The target was the bacterial small ribosomal subunit protein bS20. Its binding site was a mostly helical surface rich in lysine and arginine, and the binder was an antibody Fv.

Target sequence: MANIKSAIKRAELNVKQNNRNSAQKSAMRSAIKAFEANPNEELFRAASSSIDKAKSKGLIHKNKASRDKARLASKLAK

Starting Fv: VH: QITLKESGPTLVKPTQTLTLTCTVSGFSLTRDQVNWIRQPPGKALEWLGVIYGIDNKDYNAAFMSRLTITKDNSKNQVVLTMNNMDPVDTATYYCARSYSLGFSVALDYWGQGTLVTVSS VL: DIQMTQSPSSLSASVGDRVTITCKASQDVDDYLAWYQQKPGKAPKLLIYDADTRHTGVPDRFSGSGYGTDFTFTISSLQPEDIATYFCQQDANGEFTFGQGTKLEIK

A model of the two together, with the target as the first chain:
């Protein structure tokens, strides 16, 4: 009985944590998509800042953050 | 229509330098990135490195000491140079464009590949 | 580094069957996962990216799911032209790591 209730509580906590992580990543993805639809310096700074925030929160690896910013910067050069 | 094609020697002797050229069409090397990937016979693909539109490069740490990627935007060419070849480097070599959407980076267009054999 | 392990290594199925292939990452890769089809003697073809999103022109019978370390690729109704090796690729740490592949044959 107690083990079943504890397992249900842990499953509920995992869902809440996954929802927060998804929202943070979705916000970053929205900033990246906005830049890619209309490449400009202002949107590049917003997307780059969002990537850096995700990196500092440990949501993405530092090397992935660096490489994603390089990819976006290339699109600004057009 | 996006195309990539690898060209270069098919046989290289141990210790020699491999140079492969990827000729691209249908996209701009000033905006999009090109990767080099290889596949040893019967084995998994191995990513070698990437060159970006802004001329930055990133290499797989396992190969970075002997790997150079360069490009010529006006010729639509990306060049892979790999020093000190060894028989274990025998593989089919591909160039491929990165597909950028969200966080995932995937390889959406690939060349047909070129087999490079390293033997005496 | 992040290793990608696929199961099964090979499999045989009949036309019309549902086929499931799994990919397990040694570390959390979130949804930074792609699936490829490689026919003999050909370059790989991208099918799925972001774990569950079909690339342009990919038939609806191909799908992906998963998050974190455990990922699934499904062919809902196997067709004769689906004979190929299928493999996953992660992009969570700025390097691409590929699974060893699953060879799919038609009975």
């Amino acid at each position: 009985m107690a083990n079943i209730k504890s397992a249900i509580k842990r499953a509920e906590l995992n869902v809440k944590q996954n929802n927060r992580n998804s929202a943070q990543k979705s916000a970053m993805r929205s900033a990246i998509k906005a830049f890619e639809a209309n490449p400009n310096e202002e949107l590049f700074r917003a997307a780059s800042s969002s990537i850096d925030k995700a990196k500092s929160k440990g949501l993405i690896h530092k090397n992935k953050a660096s490489r994603d910013k390089a990819r976006l910067a290339s699109k600004l050069a057009k | 229509q996006i195309t990539l094609k690898e060209s270069g020697p098919t046989l290289v002797k141990p210790t020699q330098t491999l140079t492969l050229t990827c000729t691209v069409s249908g996209f701009s090397l000033t905006r999009d990135q090109v990767n080099w990937i290889r596949q040893p016979p019967g084995k998994a693909l191995e990513w070698l490195g990437v060159i970006y539109g802004i001329d930055n490069k990133d290499y797989n740490a396992a190969f970075m000491s002997r790997l150079t990627i360069t490009k010529d935007n006006s010729k639509n060419q990306v060049v892979l140079t790999m020093n000190n070849m060894d028989p274990v480097d025998t593989a089919t070599y591909y160039c491929a464009r990165s597909y950028s959407l969200g966080f995932s980076v995937a390889l959406d267009y690939w060349g047909q590949g070129t087999l490079v054999t390293v033997s005496s | 580094d992040i290793q990608m392990t696929q199961s099964p290594s090979s499999l045989s199925a009949s036309v019309g069957d549902r086929v499931t292939i799994t990919c397990k990452a040694s570390q959390d890769v979130d949804d930074y996962l792609a699936w490829y089809q490689q026919k003999p003697g050909k370059a790989p073809k991208l099918l799925i990216y972001d774990a569950d999103t079909r690339h342009t022109g990919v038939p609806d019978r191909f799908s992906g799911s998963g998050y974190g370390t455990d990922f699934t690729f499904t062919i809902s109704s196997l067709q004769p032209e689906d004979i190929a090796t299928y493999f996953c690729q992660q992009d969570a740490n700025g390097e691409f790591t590929f699974g060893q592949g699953t060879k799919l044959e038609i009975k």

All structures and binding effects here were predicted by computation, not measured in a laboratory. H: and L: mark the binder's heavy and light chains, each numbered sequentially, and unprefixed residues belong to the target. Every round mutated the parent sequence, meaning the best design up to that point.

## Round 1: CDR-L1

L:D31→S scored below the parent sequence. The aspartate had formed a salt bridge with R29, which a neutral serine could not replace, and the variant had no reliable modelled pose.

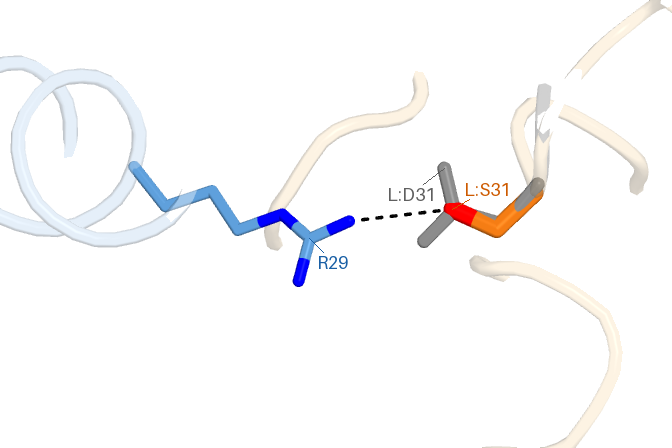
L:D31→S beside R29, with the old side chain gray, the new one orange and the target blue. Each close-up shows one of several predicted models, with close polar atoms joined by dashes; the text follows the consensus of the predictions, so the two can differ.

## Round 2: CDR-H2

H:D58→K was predicted to diminish binding. H:D58 had rested against R67 and paired with its charge. The new pose was uncertain, but lysine probably turned that attraction into repulsion.

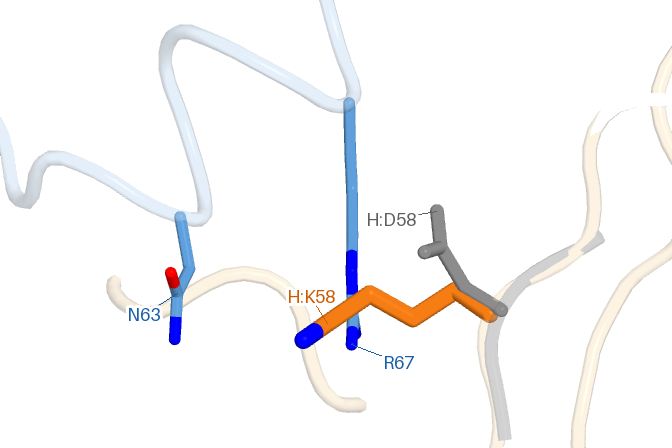
H:D58→K laid onto the parent's pose, near N63 and R67.

## Round 3: CDR-H2

With H:Y52→N, predicted binding was weaker. The tyrosine had lain across R67, A70 and R71. Asparagine was probably too small to cover that surface, although no dependable pose emerged to show it.

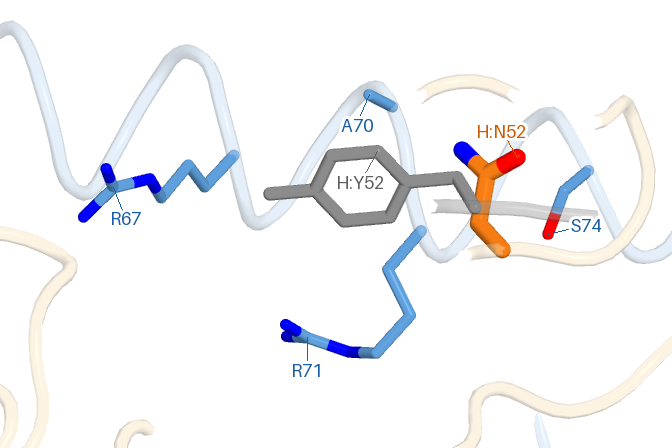
H:Y52→N with R67, A70, R71 and S74.

## Round 4: CDR-H3, L1 and L3

H:S100→K + L:Y32→E + L:D91→F scored below the parent sequence. H:S100 had hydrogen-bonded to R71, while K64 had packed against L:Y32 and formed a salt bridge with L:D91. The variant could not be placed confidently. Adding lysine near R71 and removing K64's partners were both plausible costs.

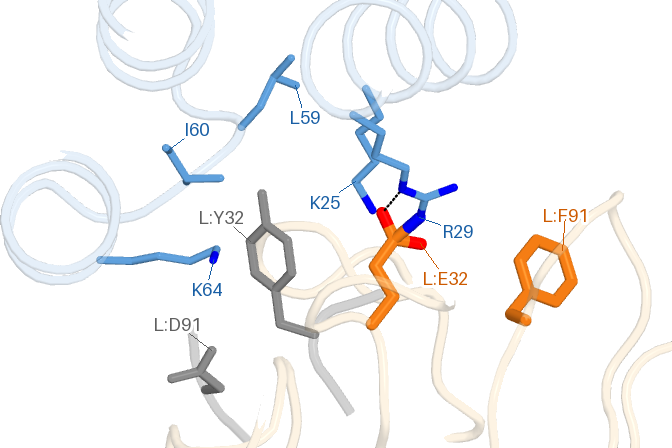
L:Y32→E + L:D91→F near I60 and K64.

## Round 5: CDR-H1 and L1

The H:R31→K + H:D32→Y + L:Y32→E variant was predicted to bind more weakly. It kept a positive charge where H:R31 had approached K75, but removed the aspartate that paired with K75 and the ring that touched K64. Its pose was unresolved, and no single mutation could be blamed.

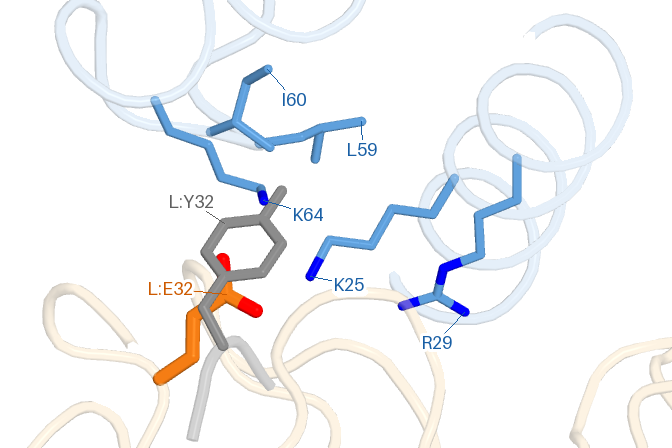
L:Y32→E with K25, R29, L59, I60 and K64.

## Round 6: CDR-L1

L:Y32→I was predicted to boost binding and was carried forward. Isoleucine packed against K64 as tyrosine had, suggesting that the lysine's hydrocarbon stem did not require an aromatic partner. L:D50 also gained a salt bridge with R29, so part of the benefit may have been indirect.

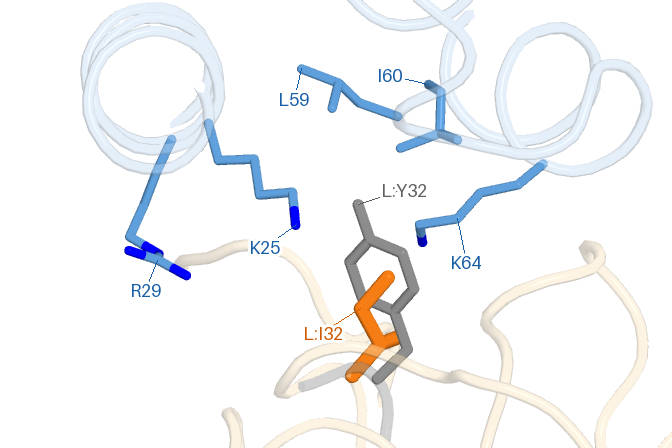
L:Y32→I with K25, R29, L59, I60 and K64.

## Round 7: CDR-H1, H2 and L1

H:R31→W + H:Y52→Q + L:D31→Y scored far below the parent sequence. H:R31 had only grazed the target, but H:Y52 had covered R67, A70 and R71, and L:D31 had paired with R29. No trustworthy pose resulted. The loss was consistent with rounds 1 and 3, though the tryptophan's share was unknown.

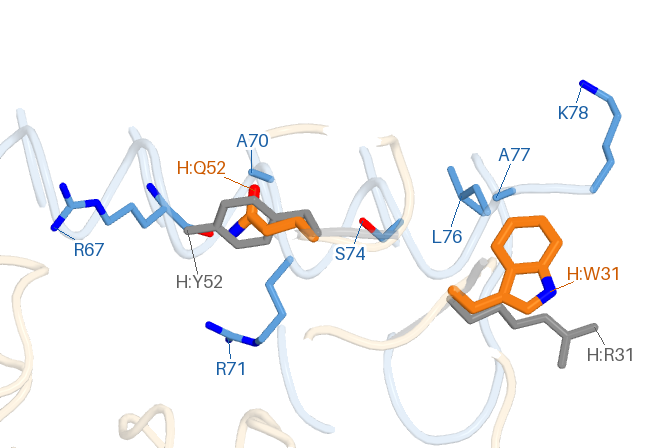
H:Y52→Q + H:R31→W laid onto the parent's pose, near R67, R71, S74 and A77.

## Round 8: CDR-H2

H:N56→R made predicted binding much stronger, and the variant became the parent sequence. Asparagine had scarcely reached A70. The longer arginine packed against it and hydrogen-bonded to both the side chain and backbone of S66. These contacts apparently outweighed the cost of placing a positive charge near R67.

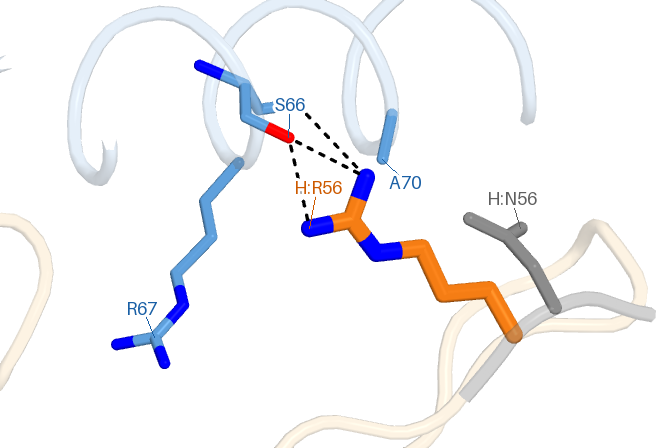
H:N56→R with S66, R67 and A70.

## Round 9: CDR-H3 and L1

H:S98→E + H:L101→S + L:I32→Y scored above the parent sequence, and all three were kept, reversing round 6. Neither heavy-chain position had made steady contact before. Now H:E98 lay against R71 in a salt bridge, and the backbone of H:S101 hydrogen-bonded to K33. The restored L:Y32 touched I60 as well as K64.

The pose also shifted. H:R31 moved from K75 to A77, H:Q33 bonded to S74 and H:R56 settled against R67, while H:F103 left K25 and M28. The new charge pair was a plausible contributor, but its effect was not isolated.

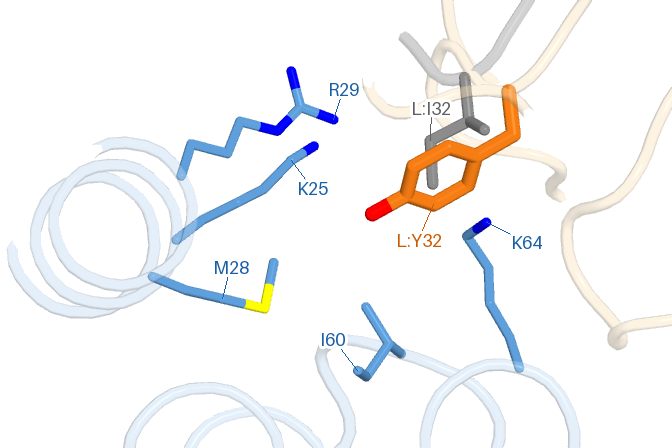
L:I32→Y with K25, M28, R29, I60 and K64.

## Round 10: CDR-H1, H2 and H3

Predicted binding was weaker with H:Q33→A + H:I54→N + H:E98→D. Alanine lost the glutamine's contacts with R71 and S74. Asparagine kept the backbone bond to S74 but not the packing along A70, A73 and S74. Aspartate still paired with R71 but no longer packed against it. Together, these changes suggested that close fit mattered alongside charge.

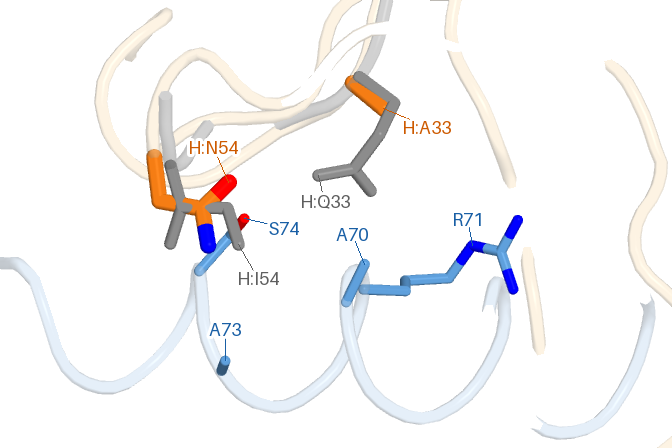
H:I54→N + H:Q33→A with A70, R71, A73 and S74.

## Round 11: CDR-H3

H:F103→G left predicted binding about the same and was not kept. The ring's contacts with R29, I32 and K33 disappeared, while the backbone bond to K64 survived. New backbone bonds from H:G102 to R29 and E36, plus a salt bridge from L:D50 to R29, may have compensated.

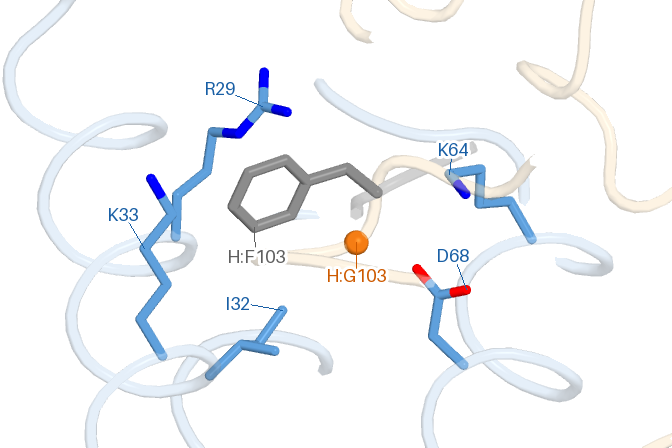
H:F103→G with R29, I32, K33, K64 and D68.

## Round 12: CDR-H1 and H2

H:Q33→H + H:I54→Y + H:R56→Y was predicted to diminish binding sharply. H:H33 still contacted R71, and H:Y54 still met A70 and S74. However, H:Y56 lost the arginine's bonds to S66 and merely brushed A70, while H:D58 lost its salt bridge with R67. Other residues picked up R67, apparently without making up the difference.

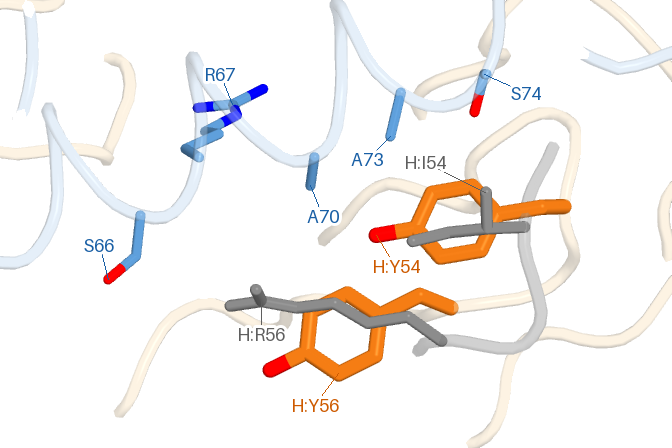
H:I54→Y + H:R56→Y with S66, R67, A70, A73 and S74.

## Round 13: CDR-L3

L:N93→D scored about level with the parent sequence, which was retained. Both similarly shaped side chains rested on H61, and the added charge formed no salt bridge.

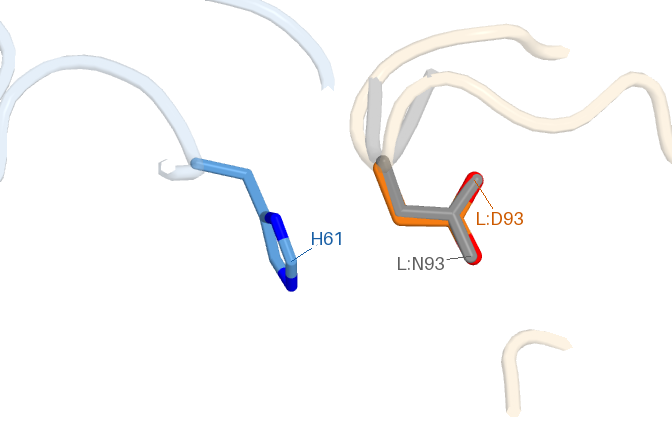
L:N93→D beside H61.

## Round 14: CDR-H1

With H:T30→Y, predicted binding was essentially unchanged, and threonine stayed. It had only skimmed S74, A77 and K78, and the larger ring likewise made just glancing contact with S74 and A77.

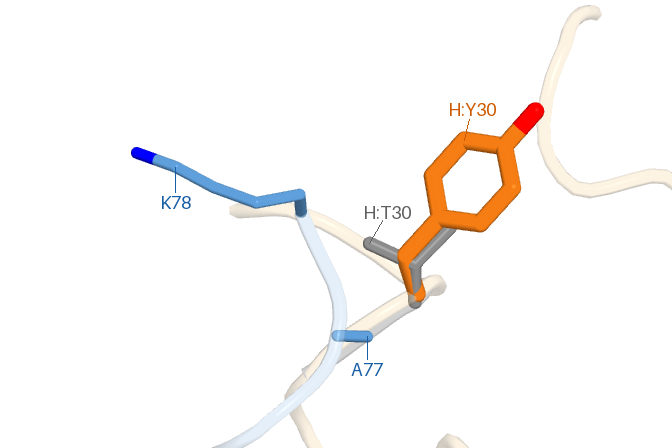
H:T30→Y near A77 and K78.

## Round 15: CDR-L3

The L:G94→I variant was predicted to bind more weakly. Isoleucine preserved the backbone bond to R67 and added packing against N63 and R67, but H:D58 no longer lay against R67. The branched side chain may have disturbed the fit around that arginine, or the loop may have needed glycine's flexibility.

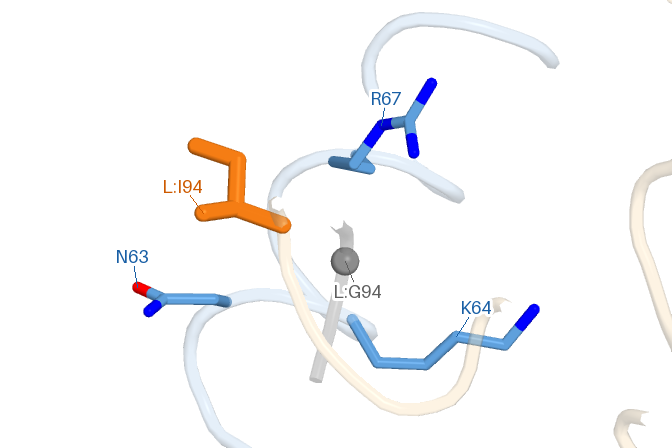
L:G94→I with N63, K64 and R67.

## Round 16: CDR-H3

H:S101→E made no appreciable difference to predicted binding and was not adopted. A salt bridge with K33 replaced the backbone hydrogen bond to that lysine, apparently an even trade.

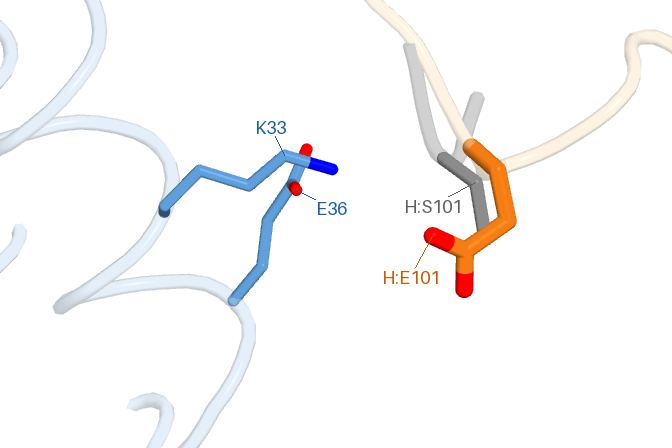
H:S101→E with K33 and E36.

## Round 17: CDR-H1, H2 and H3

H:T30→F + H:G53→K + H:E98→Q scored far below the parent sequence. H:T30 had been peripheral, whereas the backbone of H:G53 had bonded to S74 and H:E98 had paired with R71. Crowding by lysine and loss of the acidic charge were possible causes, but the pose was too uncertain to tell.

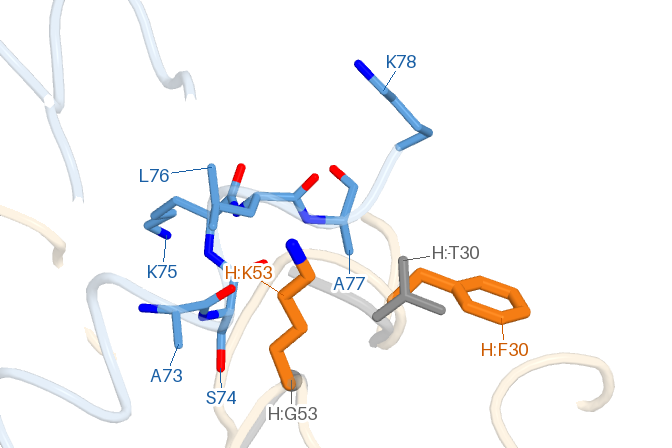
H:G53→K + H:T30→F laid onto the parent's pose, near A73 through K78.

## Round 18: CDR-H1

H:T30→A scored about the same as the parent sequence and was not kept. Like threonine and tyrosine, alanine hardly touched S74 and A77, suggesting that side-chain size mattered little at this edge.

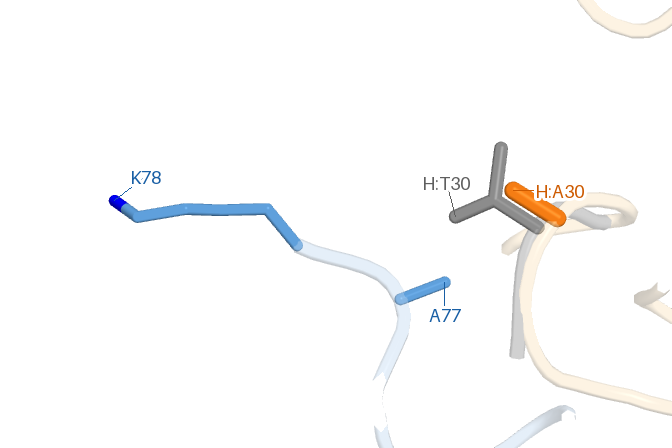
H:T30→A near A77 and K78.

## Final design

The round 9 design was the best overall and was predicted to bind far more tightly than the start. It differed by H:N56→R + H:S98→E + H:L101→S, and its interface was modelled with confidence.

Final Fv: VH: QITLKESGPTLVKPTQTLTLTCTVSGFSLTRDQVNWIRQPPGKALEWLGVIYGIDRKDYNAAFMSRLTITKDNSKNQVVLTMNNMDPVDTATYYCAREYSSGFSVALDYWGQGTLVTVSS VL: DIQMTQSPSSLSASVGDRVTITCKASQDVDDYLAWYQQKPGKAPKLLIYDADTRHTGVPDRFSGSGYGTDFTFTISSLQPEDIATYFCQQDANGEFTFGQGTKLEIK

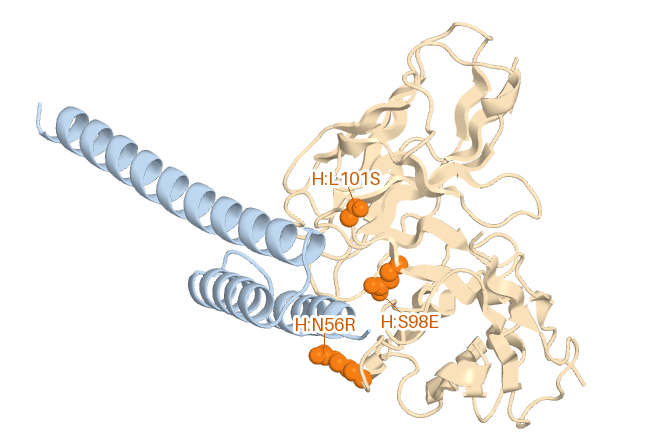
The final complex, with the target pale blue, the binder pale orange and side chains that differ from the start as orange spheres.

## What the predictions favored

The predictions favored acidic side chains placed against particular basic residues. Single mutations supported L:D31 at R29 and H:D58 at R67, while the evidence for L:D91 at K64 and H:E98 at R71 came from combined mutations. Extra acids at L:93 or H:101 brought no gain.

Along the helix from S66 to S74, they favored an aromatic ring at H:52 and a long hydrogen-bond donor, arginine, at H:56, despite the target's positive charge. Combined mutations also pointed to keeping the polar H:Q33, the small H:G53 and the hydrophobic H:I54. Isoleucine or tyrosine at L:32 could pack against K64, and H:30 and H:103 tolerated the changes tried.

The changes to avoid were neutralizing or reversing the paired acids, replacing H:Y52 with a smaller polar residue, giving up the reach to S66 and adding bulk at L:G94.